Mutations in a minibinder against a barstar family protein

Target sequence: MNESNKLPEQILTIDGARINDIAGFYAEINRVFMSQEDWQLGISLDALDDMLYGGYGAAQGNAPVRLRWLNAEHSRSRLDIAATHAHYLEKLSRPDTFSYQHWLGKFHALEVGQGPTYFEQICQVIAGHPRFTLELA

Starting binder sequence: QPTPEEEEERRRIRRLIRAYLDEHANPPPEVAEALEGAVGDASEEELEAILEEIRRDFGFRPPEDR

Modelled complex:
């Protein structure tokens, strides 16, 4: 039993209607979670994963969190296979900055139908944190 | 002696640094050194400074910090 089971649930809401691409997702995350911080998360699932541990931001601490994702079907349609494919191609286009081998692996998995969409990857990251309950609305 | 909470934080920091290094080519030398320090004997202050930079460098830095 972890201590989060003894704390009242916190509700945080992101609006999927504001999420039209991957950058828009992180803009919404930063608006909701990071407004009291003097810095912002970059565009990275690892940055999202790090924030969800509760070391900073609006979800700081150990309380269970219900994350309401309003208009999630709009977000799903915008963070689809095509958006994910474009994201990987952008990484591959900058091999001086991004590891070509790492991103080529992700590109190949998506190409053969075995990689998740970016929307699905976000949901998987959140699901890795038991204190969070994701509510798709 | 580090508390369990401090040990968990160090593991989280190491994980984030390693993810950054896996995803990037030609990372700043101080980021690579931070991973070696997280495995070795870097101070908590050194790790926190690098962690803040890595969190901001995952695709964005605020203009006022440049």
């Amino acid at each position: 039993m972890n201590e989060s089971n003894k704390l009242p649930e916190q509700i945080l809401t992101i609006d999927g209607a504001r999420i039209n691409d991957i950058a828009g997702f992180y803009a919404e995350i930063n608006r909701v979670f990071m407004s009291q911080e003097d810095w912002q998360l970059g565009i990275s699932l690892d940055a999202l994963d790090d924030m969800l541990y509760g070391g900073y931001g609006a979800a700081q601490g150990n309380a269970p969190v219900r994350l309401r994702w309003l208009n999630a079907e709009h977000s799903r349609s915008r963070l689809d296979i095509a958006a994910t494919h474009a994201h990987y191609l952008e990484k591959l286009s900058r091999p001086d900055t991004f590891s070509y081998q790492h991103w080529l692996g992700k590109f190949h998995a998506l190409e053969v139908g075995q990689g998740p969409t970016y929307f699905e990857q976000i949901c998987q990251v959140i699901a890795g944190h038991p204190r969070f309950t994701l509510e798709l609305a | 002696q580090p508390t369990p909470e401090e040990e968990e934080e160090r593991r989280r920091i190491r994980r984030l640094i390693r993810a950054y290094l896996d995803e990037h080519a030609n990372p700043p030398p101080e980021v690579a050194e931070a991973l070696e320090g997280a495995v070795g004997d870097a101070s908590e202050e050194e790790l926190e400074a690098i962690l803040e930079e890595i969190r901001r460098d995952f695709g964005f830095r605020p203009p006022e910090d440049r």

The site on the target, a barstar family protein from Acinetobacter, centred on an acidic helix bearing Asp46, Asp50 and Tyr53, with nearby loops supplying Trp39, Ser44 and Tyr56. A second target patch ran from Pro95 to Trp103. The 66-residue binder met the site with its first and third helices and the loop after the first. All structures and outcomes here were computed, and no binding was measured.

Round 1 tried Asp22Gln/His24Leu/Arg55Phe. Binder Asp22 had grazed target Ser99 and His102, His24 had rested on target Phe98, and Arg55 had formed a salt bridge with target Asp50 beside Trp39 and Tyr56. Predicted affinity was severely compromised, and the model could not place the binder confidently. Losing arginine's pairing with the acid may have contributed, though no mutation was tested alone.

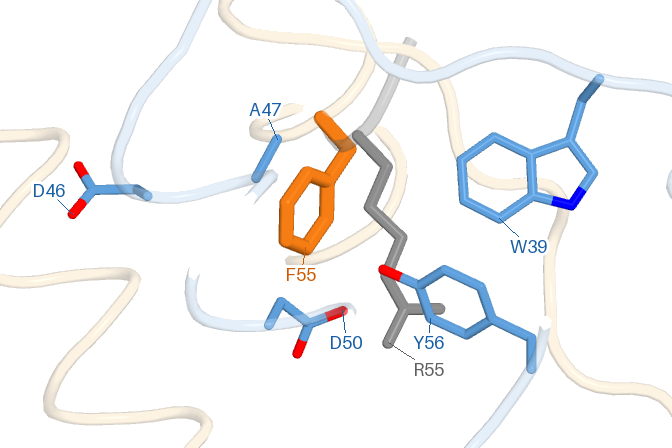
Arg55Phe near target Trp39, Asp50 and Tyr56, with the old side chain gray, the new one orange and target residues blue. Only one of the repeated predictions is pictured each time, with dashes for its possible hydrogen bonds; a bond that most other predictions lack is treated as absent in the text.

Round 2 tried Ala25Pro, in the binder loop, where alanine had made a backbone hydrogen bond with target Thr97 and touched Phe98. Incorporating it was predicted to reduce affinity sharply, and no reliable complex emerged. The loop probably fitted too closely to accept a different residue shape or backbone geometry.

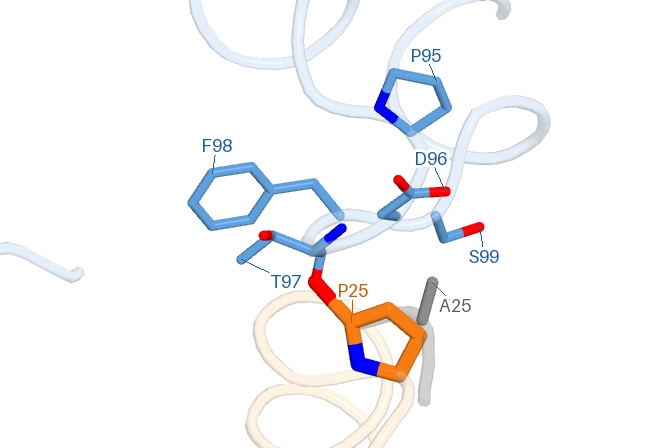
Ala25Pro beside target Pro95 to Ser99.

Round 3 tried Tyr20Phe/Asp57Ala/Phe58Trp. Of these, only Phe58, on the third helix, had made steady contact, with target Ser44. The swap was predicted to give a stronger binder, which replaced the start as the best design so far. Trp58 spread across target Ser44, Asp46, Ala47 and Asp50, while the other two positions stayed out of contact, making the larger ring the likeliest contributor. Elsewhere, binder Glu9 met target Tyr53 and binder Phe60 met target Leu41, while binder Arg15 and Arg55 let go of target Tyr53 and Trp39, respectively.

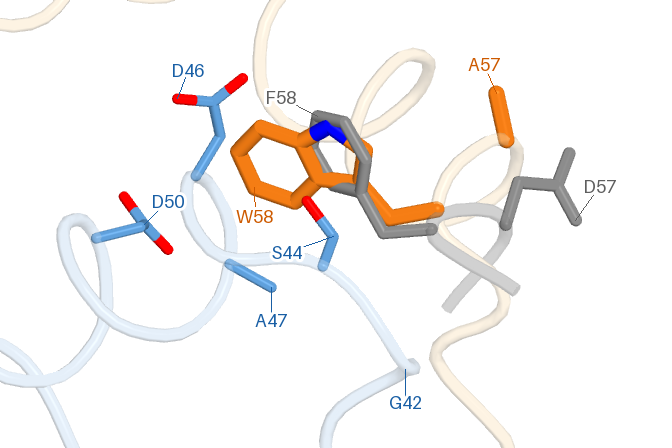
Phe58Trp and Asp57Ala with target Ser44, Asp46, Ala47 and Asp50.

Round 4 tried Glu9Ile/Glu23Tyr/Ala25Ser. Glu9 had leaned on target Tyr53, Glu23 had made backbone hydrogen bonds with target Ser99 and Trp103, and Ala25 had paired with target Thr97. Carrying these, the binder was greatly impaired in predicted binding and had no dependable placement. Two mutations faced the second patch, so a poorer fit there was plausible.

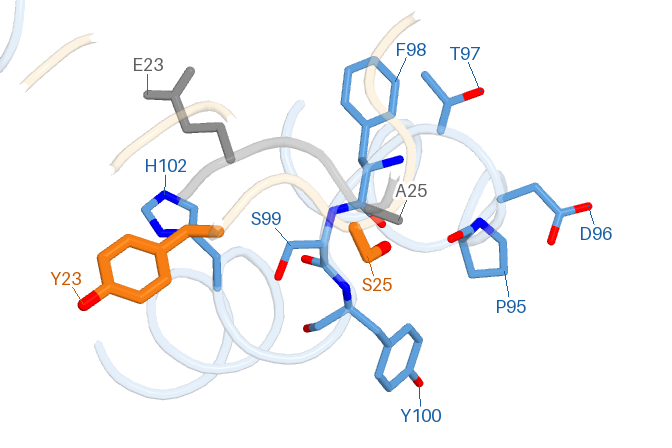
Glu23Tyr and Ala25Ser, overlaid on the earlier pose, near target Thr97, Ser99 and His102.

Round 5 tried Ala19Ser/Phe60Pro/Pro62Arg. Ala19, on the first helix, had brushed target Asp46. In the binder's tail, Phe60 had lain against target Trp39, Leu41, Gly42 and Ala47, and Pro62 had skimmed target Asp38 to Gln40. On this prediction, binding became stronger, and all three were kept. Ser19 hydrogen-bonded to target Asp46, Pro60 only grazed target Gly42, and Arg62 had no lasting partner. A hydroxyl suits a carboxylate, which may explain the gain, although the tail changes could also have helped.

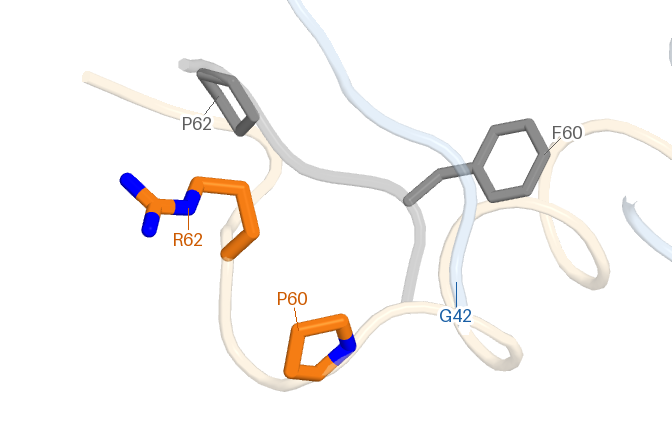
Phe60Pro and Pro62Arg with target Gly42, the old binder overlaid on the new pose.

Round 6 tried Leu16Phe/Ala25Glu/Leu51Pro. Leu16 had sat against target Asp46 and Asp50, Ala25 against target Thr97 and Phe98, and Leu51 just within reach of target Asp50. Computed affinity was badly compromised, with the docking left uncertain. Proline could have broken the third helix, and either larger side chain could have crowded the interface.

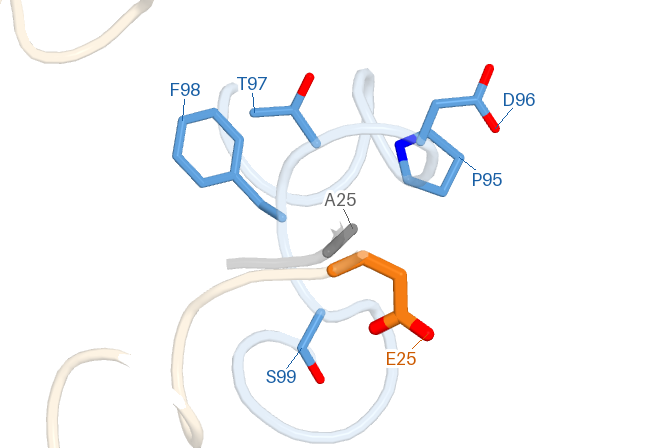
Ala25Glu beside target Asp96, Thr97 and Phe98.

Round 7 tried Phe20Leu/Asp22Val/Arg55Lys. Phe20 had lacked steady contact, Asp22 had skirted target Ser99 and His102, and Arg55 had engaged target Asp50 and Tyr56. Incorporating these greatly reduced predicted affinity and left no trustworthy complex. Lysine kept the charge, so arginine's flat guanidinium group may have mattered, but the other mutations could equally have been responsible.

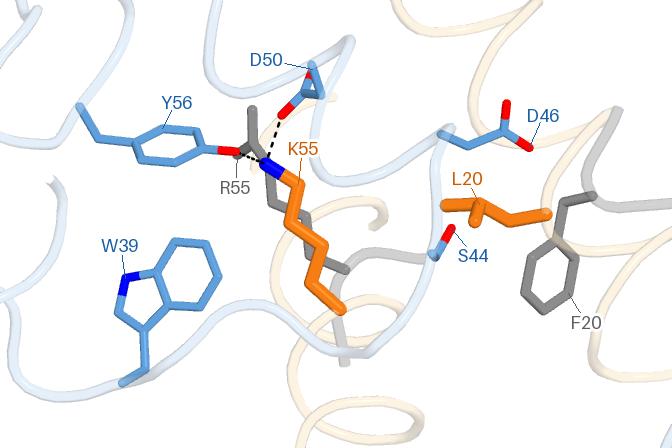
Arg55Lys and Phe20Leu with target Trp39, Asp50 and Tyr56.

Round 8 tried Trp58Leu alone. The tryptophan had hydrogen-bonded to target Ser44 and covered Asp46, Ala47 and Asp50. Swapping in leucine gave a much weaker binder in the model, with no settled position. Leucine has neither the broad ring nor a side-chain hydrogen bond donor, which suggested that the indole anchored this region.

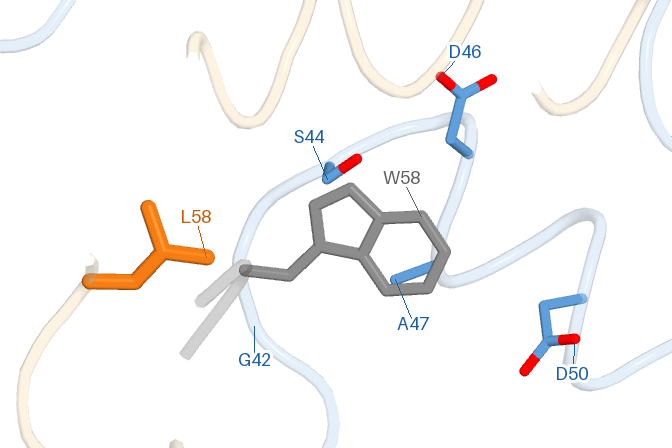
Trp58Leu, overlaid on the earlier pose, with target Ser44, Asp46, Ala47 and Asp50.

Round 9 tried Leu51Ala/Trp58Leu/Arg62Pro. Leu51 had grazed target Asp50, Trp58 had spanned target Ser44 and the acidic helix, and Arg62 had been free. Relative to the best design so far, modelled binding was heavily impaired. Leu58 made backbone hydrogen bonds with target Gly42 and Ile43 and touched Ser44 and Ala47, but missed both aspartates, apparently being too small. Positions 51 and 62 made no steady contact, and binder Arg15 traded a salt bridge with target Asp49 for a hydrogen bond to Tyr53.

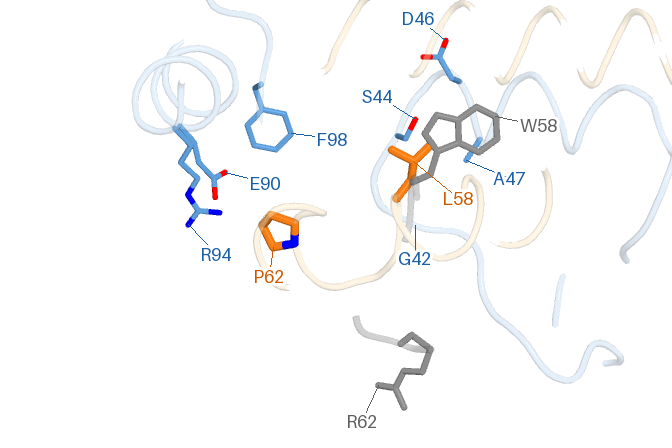
Trp58Leu and Arg62Pro with target residues including Gly42, Ser44 and Ala47.

Round 10 tried Asp22Glu, at a first-helix position that had only brushed target Ser99 and His102. On this prediction, the mutation made binding stronger, and it was carried forward. Glu22 touched the same residues just as lightly, so the contacts did not explain the gain. Glutamate's greater preference for helices was one possible reason.

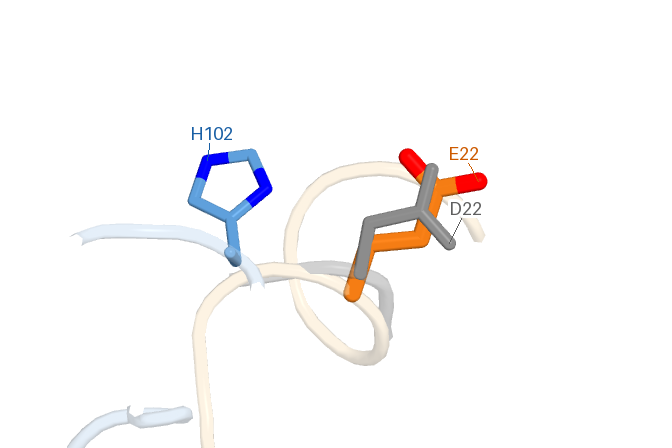
Asp22Glu beside target His102.

Round 11 tried Ala42Met/Pro60Phe/Pro63Ala, at three binder loop positions without steady target contact. Predicted affinity was compromised. Phe60 reached target Trp39, Leu41 and Ala47, and binder Ala63 and Arg61 made backbone hydrogen bonds with target Asp38 and Gln40, respectively. However, binder Leu16 left target Asp50, Arg55 left target Tyr56, and Trp58 lost its hydrogen bond to target Ser44. The tail may have gained its grip at the expense of the centre.

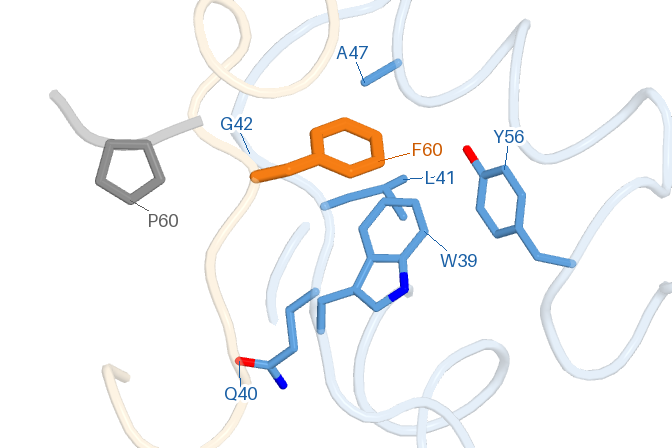
Pro60Phe with target Trp39, Leu41 and Ala47, the old binder overlaid on the new pose.

Round 12 tried Leu21Val/Ala42Met/Pro60Phe, where none of the old residues had consistently touched the target. Incorporating them was expected to reduce affinity steeply, and the binder's placement became unreliable. Contacts offered no explanation, though valine, a poor helix former, might have unsettled the first helix.

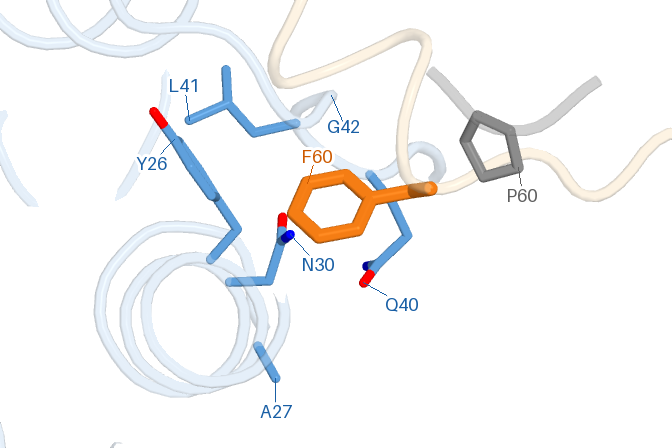
Pro60Phe, overlaid on the earlier pose, near target Gln40, Leu41 and Gly42.

Round 13 tried Glu9Trp/Ala25Ile/Trp58Val. The old residues had hydrogen-bonded to target Tyr53, Thr97 and Ser44, respectively, with Trp58 also bonding to the backbone of target Ile43. The swap left a far weaker predicted binder with no convincing docking. Losing the indole may have sufficed, as in round 8, but bulk at the other positions could have added to it.

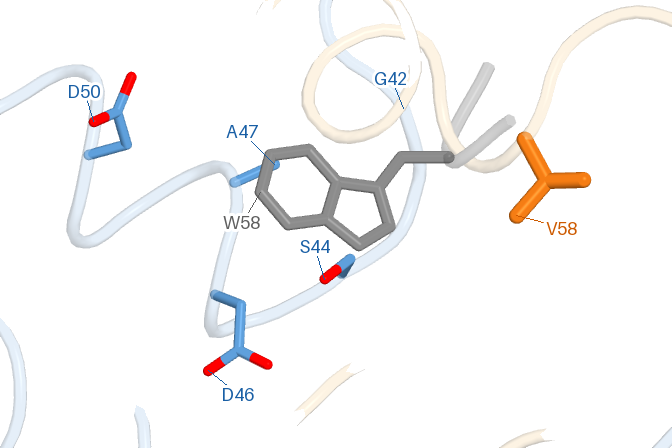
Trp58Val with target Ser44, Asp46, Ala47 and Asp50.

Round 14 tried Ala25Met alone, at the backbone pairing with target Thr97. Carrying it, the binder was severely impaired in computed binding and could not be positioned with confidence. Methionine, unlike proline, retains the backbone NH, so limited room was the simplest explanation for both.

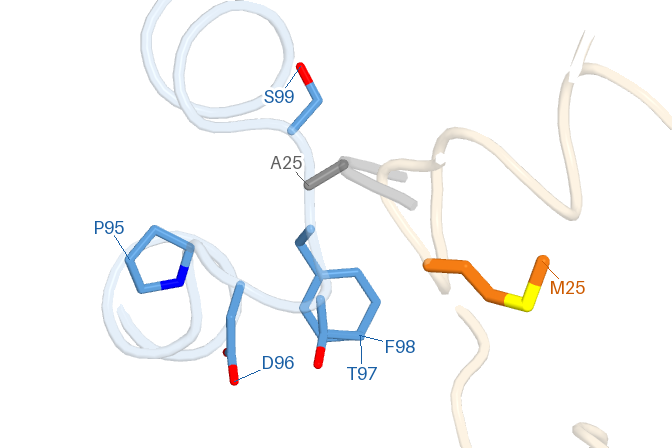
Ala25Met, overlaid on the earlier pose, beside target Pro95 to Ser99.

Round 15 tried Ile17Leu/Glu22Asp/Ala25Pro. Ile17 had made no steady contact, Glu22 had skimmed target Ser99 and His102, and Ala25 had held target Thr97. On this prediction, binding became far weaker, without a well-defined complex. That was consistent with repeating the proline of round 2 and undoing round 10.

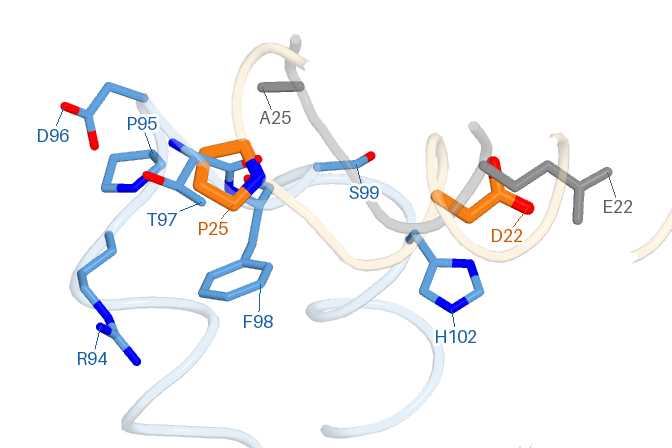
Ala25Pro and Glu22Asp, overlaid on the earlier pose, with target Thr97, Ser99 and His102.

Round 16 tried Glu22Arg/Glu23Gly/Asn26Asp. Next to the lightly engaged Glu22, Glu23 had bonded to the backbone of target Ser99 and lain against His102 and Trp103, while Asn26 had hydrogen-bonded to the backbone of target Asp96. Modelled affinity was greatly compromised, and no clear binding mode remained. Glycine may have loosened the helix end, and aspartate lacks asparagine's donor group and could have repelled target Asp96.

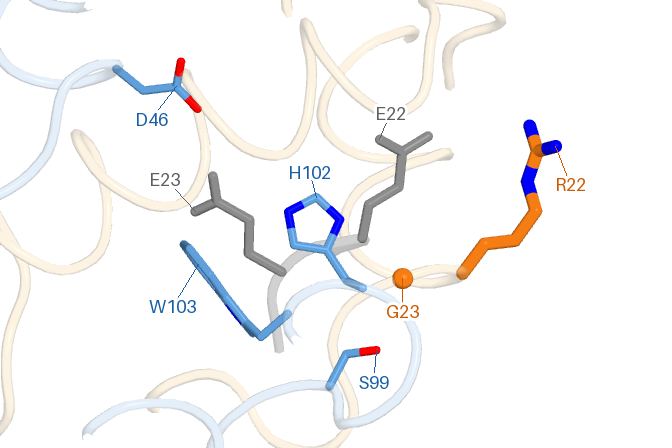
Glu23Gly and Glu22Arg, overlaid on the earlier pose, with target Asp46, Ser99, His102 and Trp103.

Round 17 tried Glu8Ser/Glu22Asp/Glu23Leu. Glu8 had been unengaged and Glu22 peripheral, while Glu23 had held the second patch despite lying near the like charge of target Asp46. Incorporating these cut predicted affinity drastically and left the docking unresolved. Any relief of repulsion was apparently outweighed, although the reversal at position 22 prevented blaming leucine alone.

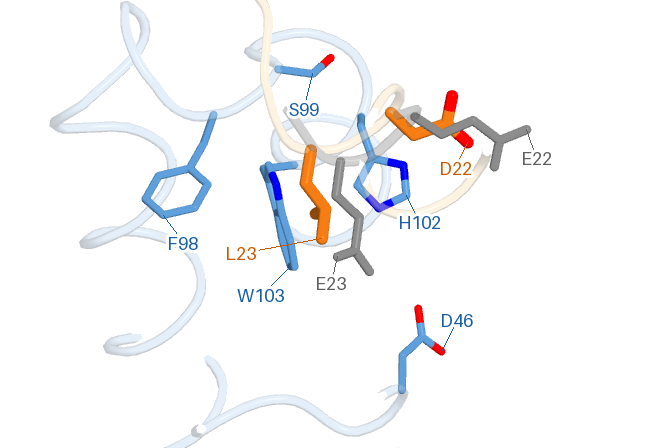
Glu23Leu and Glu22Asp, overlaid on the earlier pose, with target Asp46, His102 and Trp103.

Round 18 tried Leu51Ala/Trp58Pro/Pro60Ala. Leu51 had brushed target Asp50, Trp58 had stretched from target Gly42 to Asp50, and Pro60 had been free. The swap was predicted to leave a much weaker binder. None of the new residues held the target, though binder Arg55 gained a backbone hydrogen bond with target Gly42 and binder Arg56 met target Trp39. Losing the indole probably mattered most, and proline may also have distorted the helix.

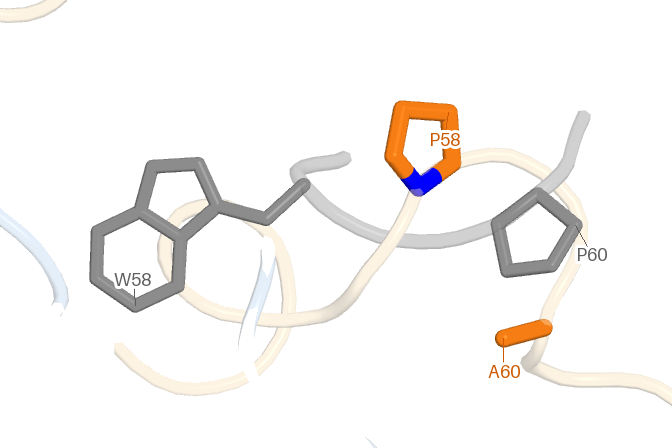
Trp58Pro and Pro60Ala, the old binder overlaid on the new pose, with no target residue near enough to draw.

The best design overall came from round 10 and carried Ala19Ser/Tyr20Phe/Asp22Glu/Asp57Ala/Phe58Trp/Phe60Pro/Pro62Arg. It was predicted to bind far better than the start, with a confidently modelled interface.

Final binder sequence: QPTPEEEEERRRIRRLIRSFLEEHANPPPEVAEALEGAVGDASEEELEAILEEIRRAWGPRRPEDR

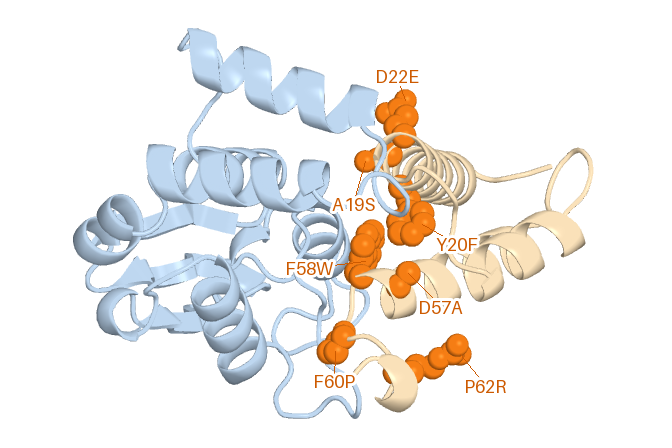
The final complex, with the target pale blue, the binder pale orange and side chains that differ from the start as orange spheres.

The predictions favored a broad aromatic side chain, tryptophan, at binder position 58, covering target Ser44 and the acidic helix. Around it, the preferred design offered target Asp46 a small hydroxyl from Ser19, paired target Asp50 with Arg12 and Arg55, laid Leu16 against both acids and met target Tyr53 with Glu9, although none of these was tested alone. At the second patch, the predictions favored keeping binder Glu23, His24, Ala25 and Asn26, which held on largely through hydrogen bonds to the target backbone, and preferred glutamate to aspartate at position 22. They argued most directly against shrinking residue 58 or putting proline or a larger side chain at 25, and more tentatively against replacing Glu23 or Arg55 or restoring phenylalanine at 60.